# Replacements in a nanobody against a bacterial PIN domain protein

Target, a bacterial PIN domain-containing protein: MIYPTLTSIPDNADVLLDANIFIYAFAQKSSECLDLLKRCANEEVVGITTLEVVNEATHRLMLAEALDKGFITKGTADQLKKQRAKIPSLTNYWTSVSTIFQMNLLVLESDKQRLYQAHNIRSQYGLLTNDSLIIAAAMEYGIKLLATNDTDDMGTIPMISIYKPSDI

Starting nanobody (VHH): QVKLQESGGGLVQPGGSLRLSCASSVPIFSFSRMGWYRQAPGKQRELVAGIYDNGGAIYADSVKGRFTISRDDAKNTVFLQMNSLTTEDTAVYYCNAKYQTPSSVINYWGQGTQVTVSS

Backbone model:
Amino acid sequence: MIYPTLTSIPDNADVLLDANIFIYAFAQKSSECLDLLKRCANEEVVGITTLEVVNEATHRLMLAEALDKGFITKGTADQLKKQRAKIPSLTNYWTSVSTIFQMNLLVLESDKQRLYQAHNIRSQYGLLTNDSLIIAAAMEYGIKLLATNDTDDMGTIPMISIYKPSDI
Amino acid sequence: QVKLQESGGGLVQPGGSLRLSCASSVPIFSFSRMGWYRQAPGKQRELVAGIYDNGGAIYADSVKGRFTISRDDAKNTVFLQMNSLTTEDTAVYYCNAKYQTPSSVINYWGQGTQVTVSS
Repeated sequence: MIYPTLTSIPDNADVLLDANIFIYAFAQKSSECLDLLKRCANEEVVGITTLEVVNEATHRLMLAEALDKGFITKGTADQLKKQRAKIPSLTNYWTSVSTIFQMNLLVLESDKQRLYQAHNIRSQYGLLTNDSLIIAAAMEYGIKLLATNDTDDMGTIPMISIYKPSDI
Repeated sequence: QVKLQESGGGLVQPGGSLRLSCASSVPIFSFSRMGWYRQAPGKQRELVAGIYDNGGAIYADSVKGRFTISRDDAKNTVFLQMNSLTTEDTAVYYCNAKYQTPSSVINYWGQGTQVTVSS
């Protein structure tokens, strides 16, 4: 299946942003992801995300910094736990996460209703926990566009239209 | 032709309240999202609040807890209840309706209504 690219997101669209959009932008792995964030910051697109996504991006950016600094050799939480004394010296990931809050994004709060809906989504479509939470947020608020590189699982969800980075 | 008409703006003291209304010439359930934007002199237009066709509401951080967006599909009207107003809320408020398909987005805008918060 072919998904439209991030560059084709219409001006003024409401778009829910998955964690990999932030991660690929800040890790400098996708200019399309970075450009989408710039369009959100310039109010050319209404960028929407969730606290769960920001927390997931925080976790993965923290591991990426630990890899870059040579504290770990695989990007796993298990390895970083063994380097606990070095965690306070990881600071670059928070600069990236703080930048998320400066991009005019709407960050949706979490509640128990999202957890119940995420369970229903897992029962219906077989998604894992993080994927089910973003789909639950989309359905809870009626947001129909999702920017993500995770098309294998997310592409099966009815009523959700996926835009994918083409430069990964 | 879709027409959006705002009303309810005016002058209010800090700490006061206003209720904005936006009447649509067409059924509002046909839009993907309706909302309110505001623009203060010399600043960029910013989204204040939005309400989707299923009733889900989103808010800018600067207004969370003070503003409430709601809709009345029978009256084809969207409302913005604005409480605890401060001088920073002074702006022209524009009603917006968004018709969004998987491949296109059409935005409709009202003419705006002035809100002035001044002691």

The site included target strand residues D14, L106 and Y163, helical E140 and Y141, and loops around N12 and G142. Binder R33 (CDR1) and K98 (CDR3) formed salt bridges with target D14, while binder Y52 (CDR2) hydrogen-bonded to it. Numbering is sequential along each chain and follows no antibody scheme.

All structures and binding outcomes here were predicted by a model, not measured. Each mutant was compared with its parent, the best design up to that point.

## Y59N

Y59N left predicted binding essentially unchanged, so the starting design remained the parent. At this CDR2 position, both tyrosine and asparagine only grazed target L106.

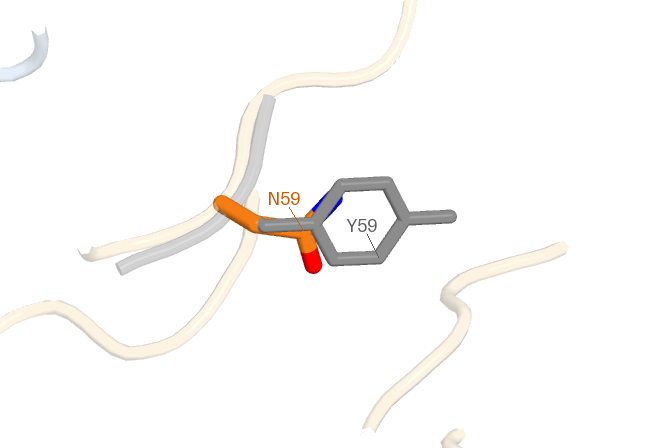
Y59N, with the old side chain gray and the new one orange; target residues, blue in close-ups, are too distant to appear here. Only one of the repeated predictions is pictured each time, with dashes for its possible hydrogen bonds; the text follows the consensus of the predictions, so the two can differ.

## R33I, Y59W and K98T

Together, R33I, Y59W and K98T were predicted to destabilize the complex severely. The mutant could not be placed reliably, leaving its contacts unknown. Removing both positive partners of target D14 probably mattered more than enlarging peripheral Y59, although the effects were not separated.

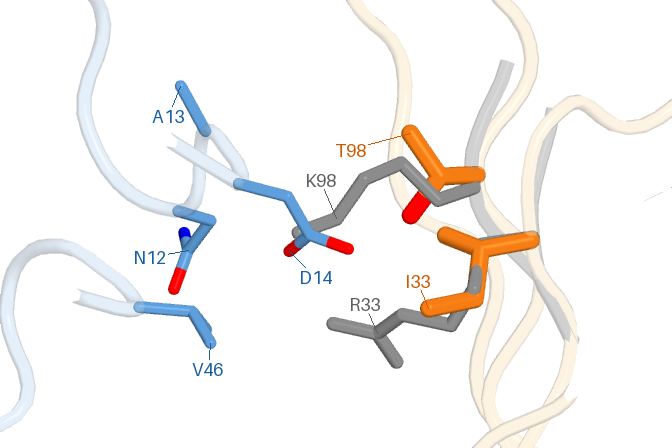
K98T and R33I, laid onto the parent's pose, with target N12, A13, D14 and V46.

## Y52L

Predicted binding was far weaker with Y52L. Tyrosine had hydrogen-bonded to target D14 and rested against D14, Y141, G142 and I143. Leucine, shorter and without a hydroxyl, made only glancing contact, and binder Q100 also lost its packing against target L145. The pocket apparently needed tyrosine's reach and polar tip.

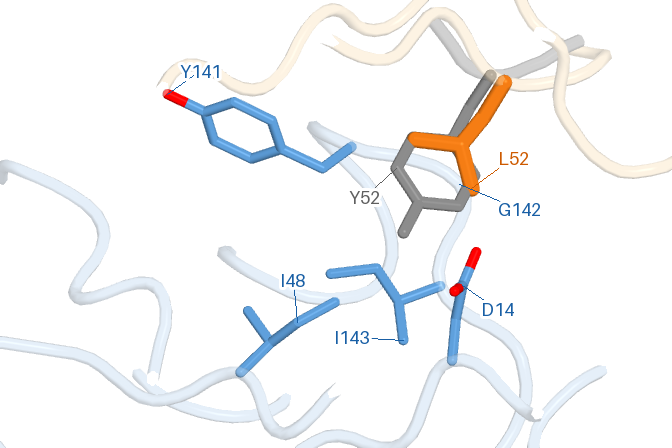
Y52L with target D14, I48, Y141, G142 and I143.

## D53L, G56L and N107K

D53L, G56L and N107K weakened predicted binding. In CDR2, L53 traded a salt bridge with target K144 for packing against Y141 and G142, while L56 reached target L106, L108 and Y141. Binder K107 gained a hydrogen bond to target N12, and binder S32 gained one to D14.

However, binder R33 lost its salt bridge, and Y52 stopped packing against target Y141 and I143. The added bulk may have shifted the binder, sacrificing central contacts for less valuable ones.

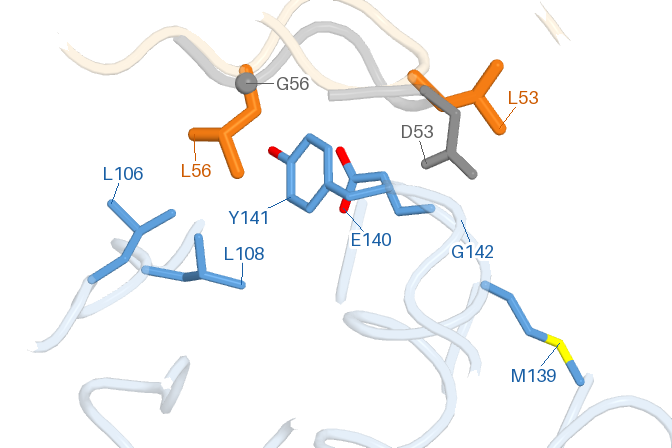
G56L and D53L, with the parent laid onto the mutant's pose, beside target L106, L108 and M139 through G142.

## R33H, Y52W and S103V

The mutant carrying R33H, Y52W and S103V had much weaker predicted binding, and no dependable arrangement emerged. Histidine is shorter than arginine and mostly neutral, while tryptophan lacks tyrosine's hydroxyl, so either could have disrupted recognition of target D14. Binder S103 had merely brushed target P10.

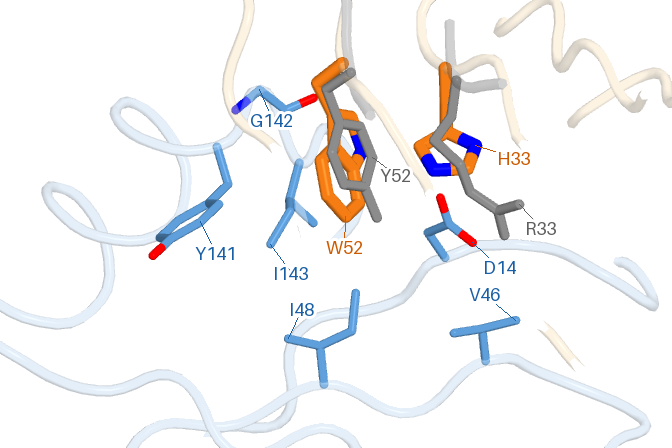
Y52W and R33H with target D14, V46, I48 and Y141 through I143.

## G56A and P102S

G56A with P102S was predicted to stabilize the complex, and this mutant became the parent. Alanine's methyl group packed against target Y141, which glycine had scarcely reached. In CDR3, serine gave up proline's packing against target S161 but kept the backbone hydrogen bond to Y163.

Binder N54 lost its bond to target M139, and Q100 its packing against target L145. Filling a small gap beside Y141 might have outweighed these losses, but neither replacement was tested alone.

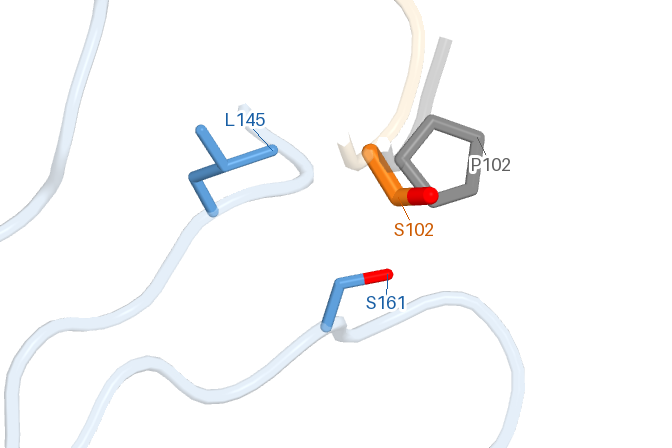
P102S with target L145 and S161.

## R33F and S103G

Combining R33F and S103G sharply weakened predicted binding and left the binder's placement uncertain. Phenylalanine could not supply arginine's charge to target D14, the likelier cause. Glycine may also have loosened CDR3, where serine had lightly touched target P10 and Y163.

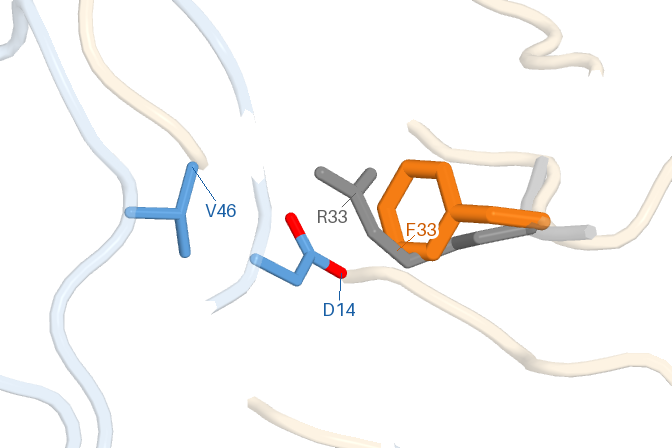
R33F, laid onto the parent's pose, with target D14 and V46.

## Y52I, A57M and K98V

For Y52I, A57M and K98V, the model predicted a large destabilization and found no convincing orientation. Isoleucine and valine lacked the polar groups through which Y52 had engaged target D14, and K98 both D14 and the N12 backbone. That loss was a plausible cause, while the effect of enlarging A57, near target Y141, remained unknown.

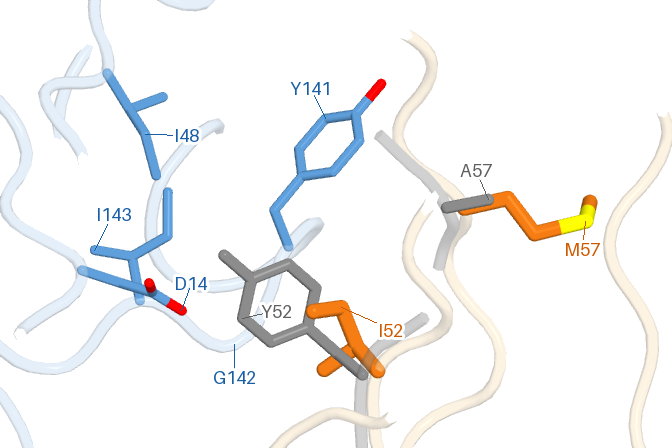
Y52I and A57M with target D14, I48 and Y141 through I143.

## Y52R

Y52R alone made predicted binding far weaker, with no trustworthy model of the complex. A positive charge might seem suited to target D14, but flexible arginine presumably could not reproduce the ring's fit against target Y141 and I143. It may also have crowded the charges of binder R33 and K98.

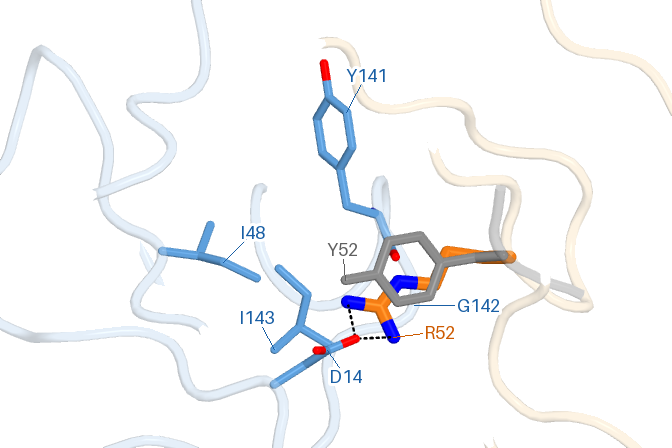
Y52R with target D14, I48 and Y141 through I143.

## Y99V

Y99V made no appreciable difference to predicted binding and was not kept. Although this position lay between interface residues K98 and Q100 in CDR3, neither side chain contacted the target consistently.

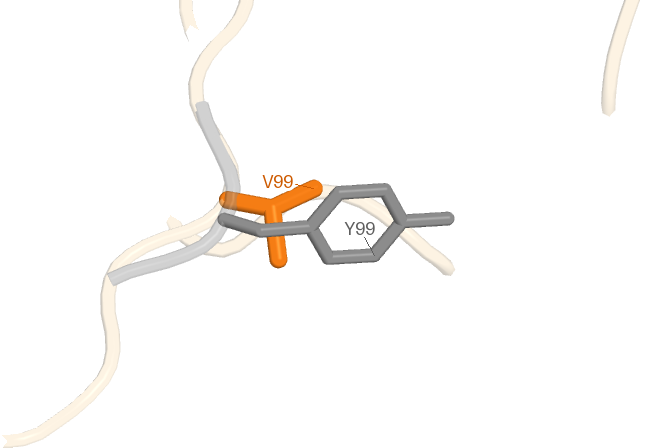
Y99V, with no target residue near enough to be drawn.

## N54T

N54T strengthened predicted binding and was carried forward. Threonine preserved asparagine's hydrogen bond to the backbone of target E140 and added packing against E140 and Y141. Carrying both a hydroxyl and a methyl group probably let it do both jobs at this helix end.

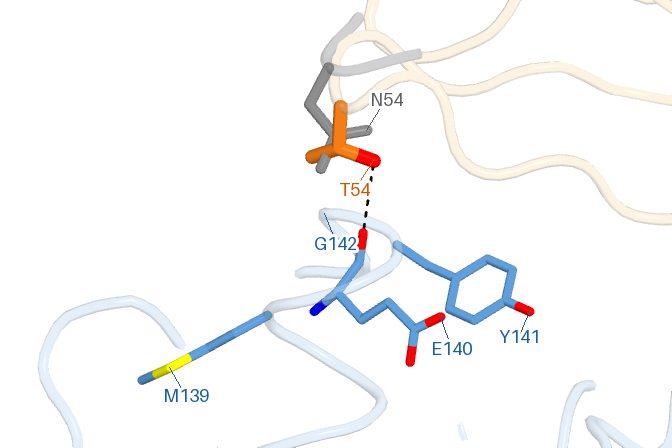
N54T with target M139, E140, Y141 and G142.

## R33Y, T101Y and S102I

R33Y, T101Y and S102I were predicted to destabilize the complex greatly, and the new contacts could not be resolved. Target D14 again lost its arginine partner, a likely contributor. Extra bulk in CDR3 may also have interfered where T101 had skimmed target L145 and the S102 backbone had bonded to target Y163.

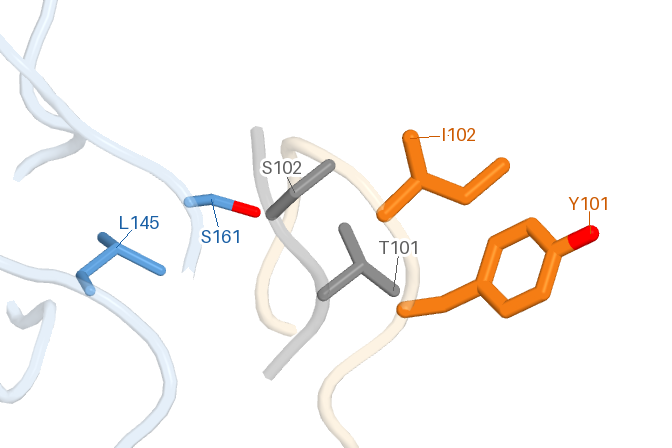
T101Y and S102I, laid onto the parent's pose, with target L145 and S161.

## S103T

With S103T, predicted binding stayed about level, and the parent was retained. Threonine, like serine, only brushed target P10 and Y163, so its extra methyl group apparently found little to do.

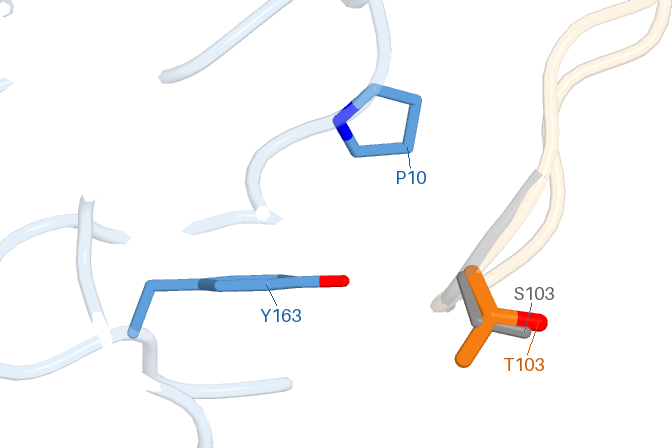
S103T with target P10 and Y163.

## S102D

S102D was predicted to be roughly neutral and was not adopted. The hydrogen bond to target Y163 survived, presumably because it used the binder's backbone. Binder framework residue Q44 lost a hydrogen bond to the backbone of target N42 without evident cost.

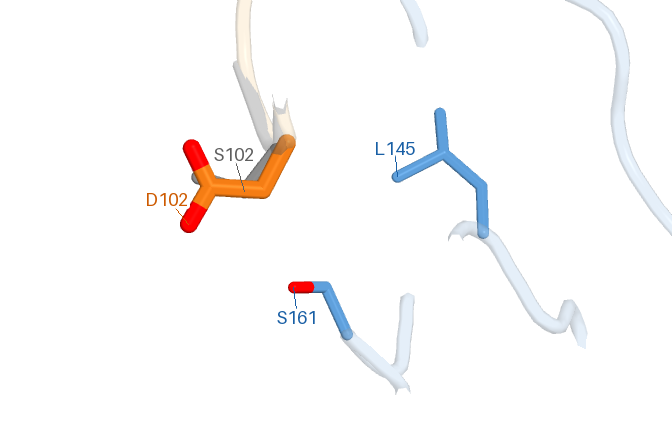
S102D with target L145 and S161.

## R33Q

Predicted binding became much weaker with R33Q. Glutamine still hydrogen-bonded to target D14 but could not form a salt bridge. Binder Q100 lost its packing against D14, while T54 gained a bond to the backbone of target Y141. This single replacement gave the clearest suggestion that position 33 needed arginine's charge and reach.

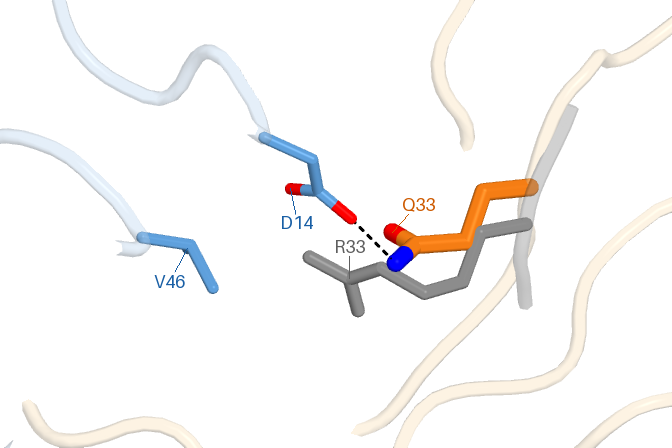
R33Q with target D14 and V46.

## S32D, D53Y and N107D

S32D, D53Y and N107D together were predicted to stabilize the complex, and all were kept. In the parent, neither S32 nor D53 held a steady target contact, as the starting salt bridge from D53 had lapsed. Now D32 paired with target K144, and Y53 lay against target G142. Position 107 still only grazed target N12.

Binder Q100 gained a backbone hydrogen bond to K144, and K98 exchanged its D14 salt bridge for packing. Recovering a partner for K144 while covering G142 may explain the gain, though no replacement was isolated.

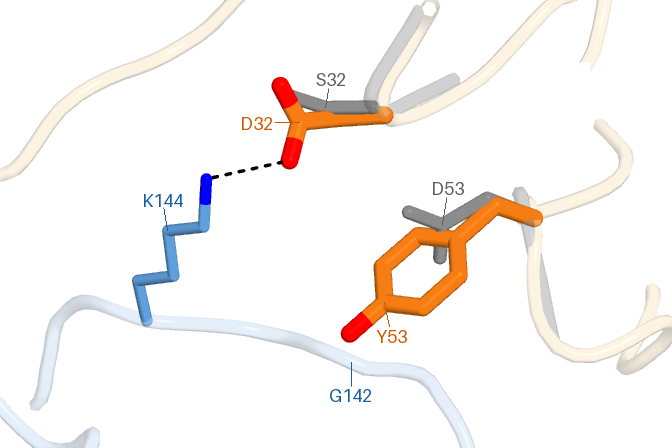
S32D and D53Y with target G142 and K144.

## The resulting design

The best design carried S32D, D53Y, N54T, G56A, P102S and N107D. Its interface was modelled with confidence, and its predicted binding was far stronger than that of the starting nanobody.

Final sequence: QVKLQESGGGLVQPGGSLRLSCASSVPIFSFDRMGWYRQAPGKQRELVAGIYYTGAAIYADSVKGRFTISRDDAKNTVFLQMNSLTTEDTAVYYCNAKYQTSSSVIDYWGQGTQVTVSS

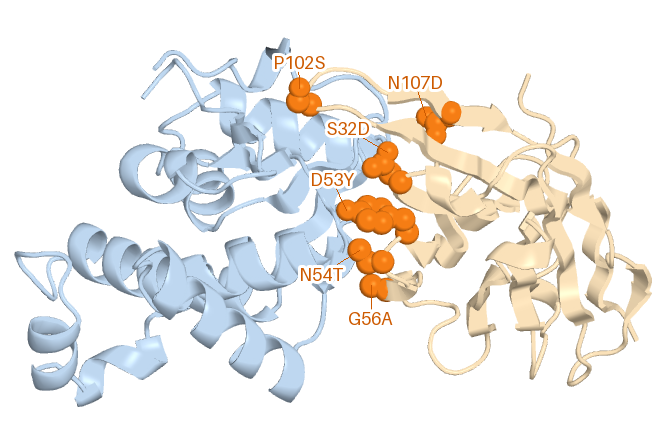
The final complex, with the target pale blue, the binder pale orange and side chains that differ from the start as orange spheres.

## What the predictions favored

The predictions favored arginine at binder position 33 and tyrosine at 52, both engaging target D14. K98 and Q100 supported this center, although K98 was only replaced alongside R33 or Y52, and Q100 was never varied.

Around target E140 and Y141, the preferred designs used compact side chains, T54 and A56, with hydrophobic I58 nearby. An acid at 32 facing target K144 and an aromatic ring at 53 over G142 were favored in combination. Position 102 bonded through its backbone and accepted serine or aspartate, while 59, 99 and 103 tolerated the single replacements tried.

The changes to avoid were replacing R33 or Y52, even with polar or aromatic alternatives, and adding bulk that won new contacts at the expense of theirs.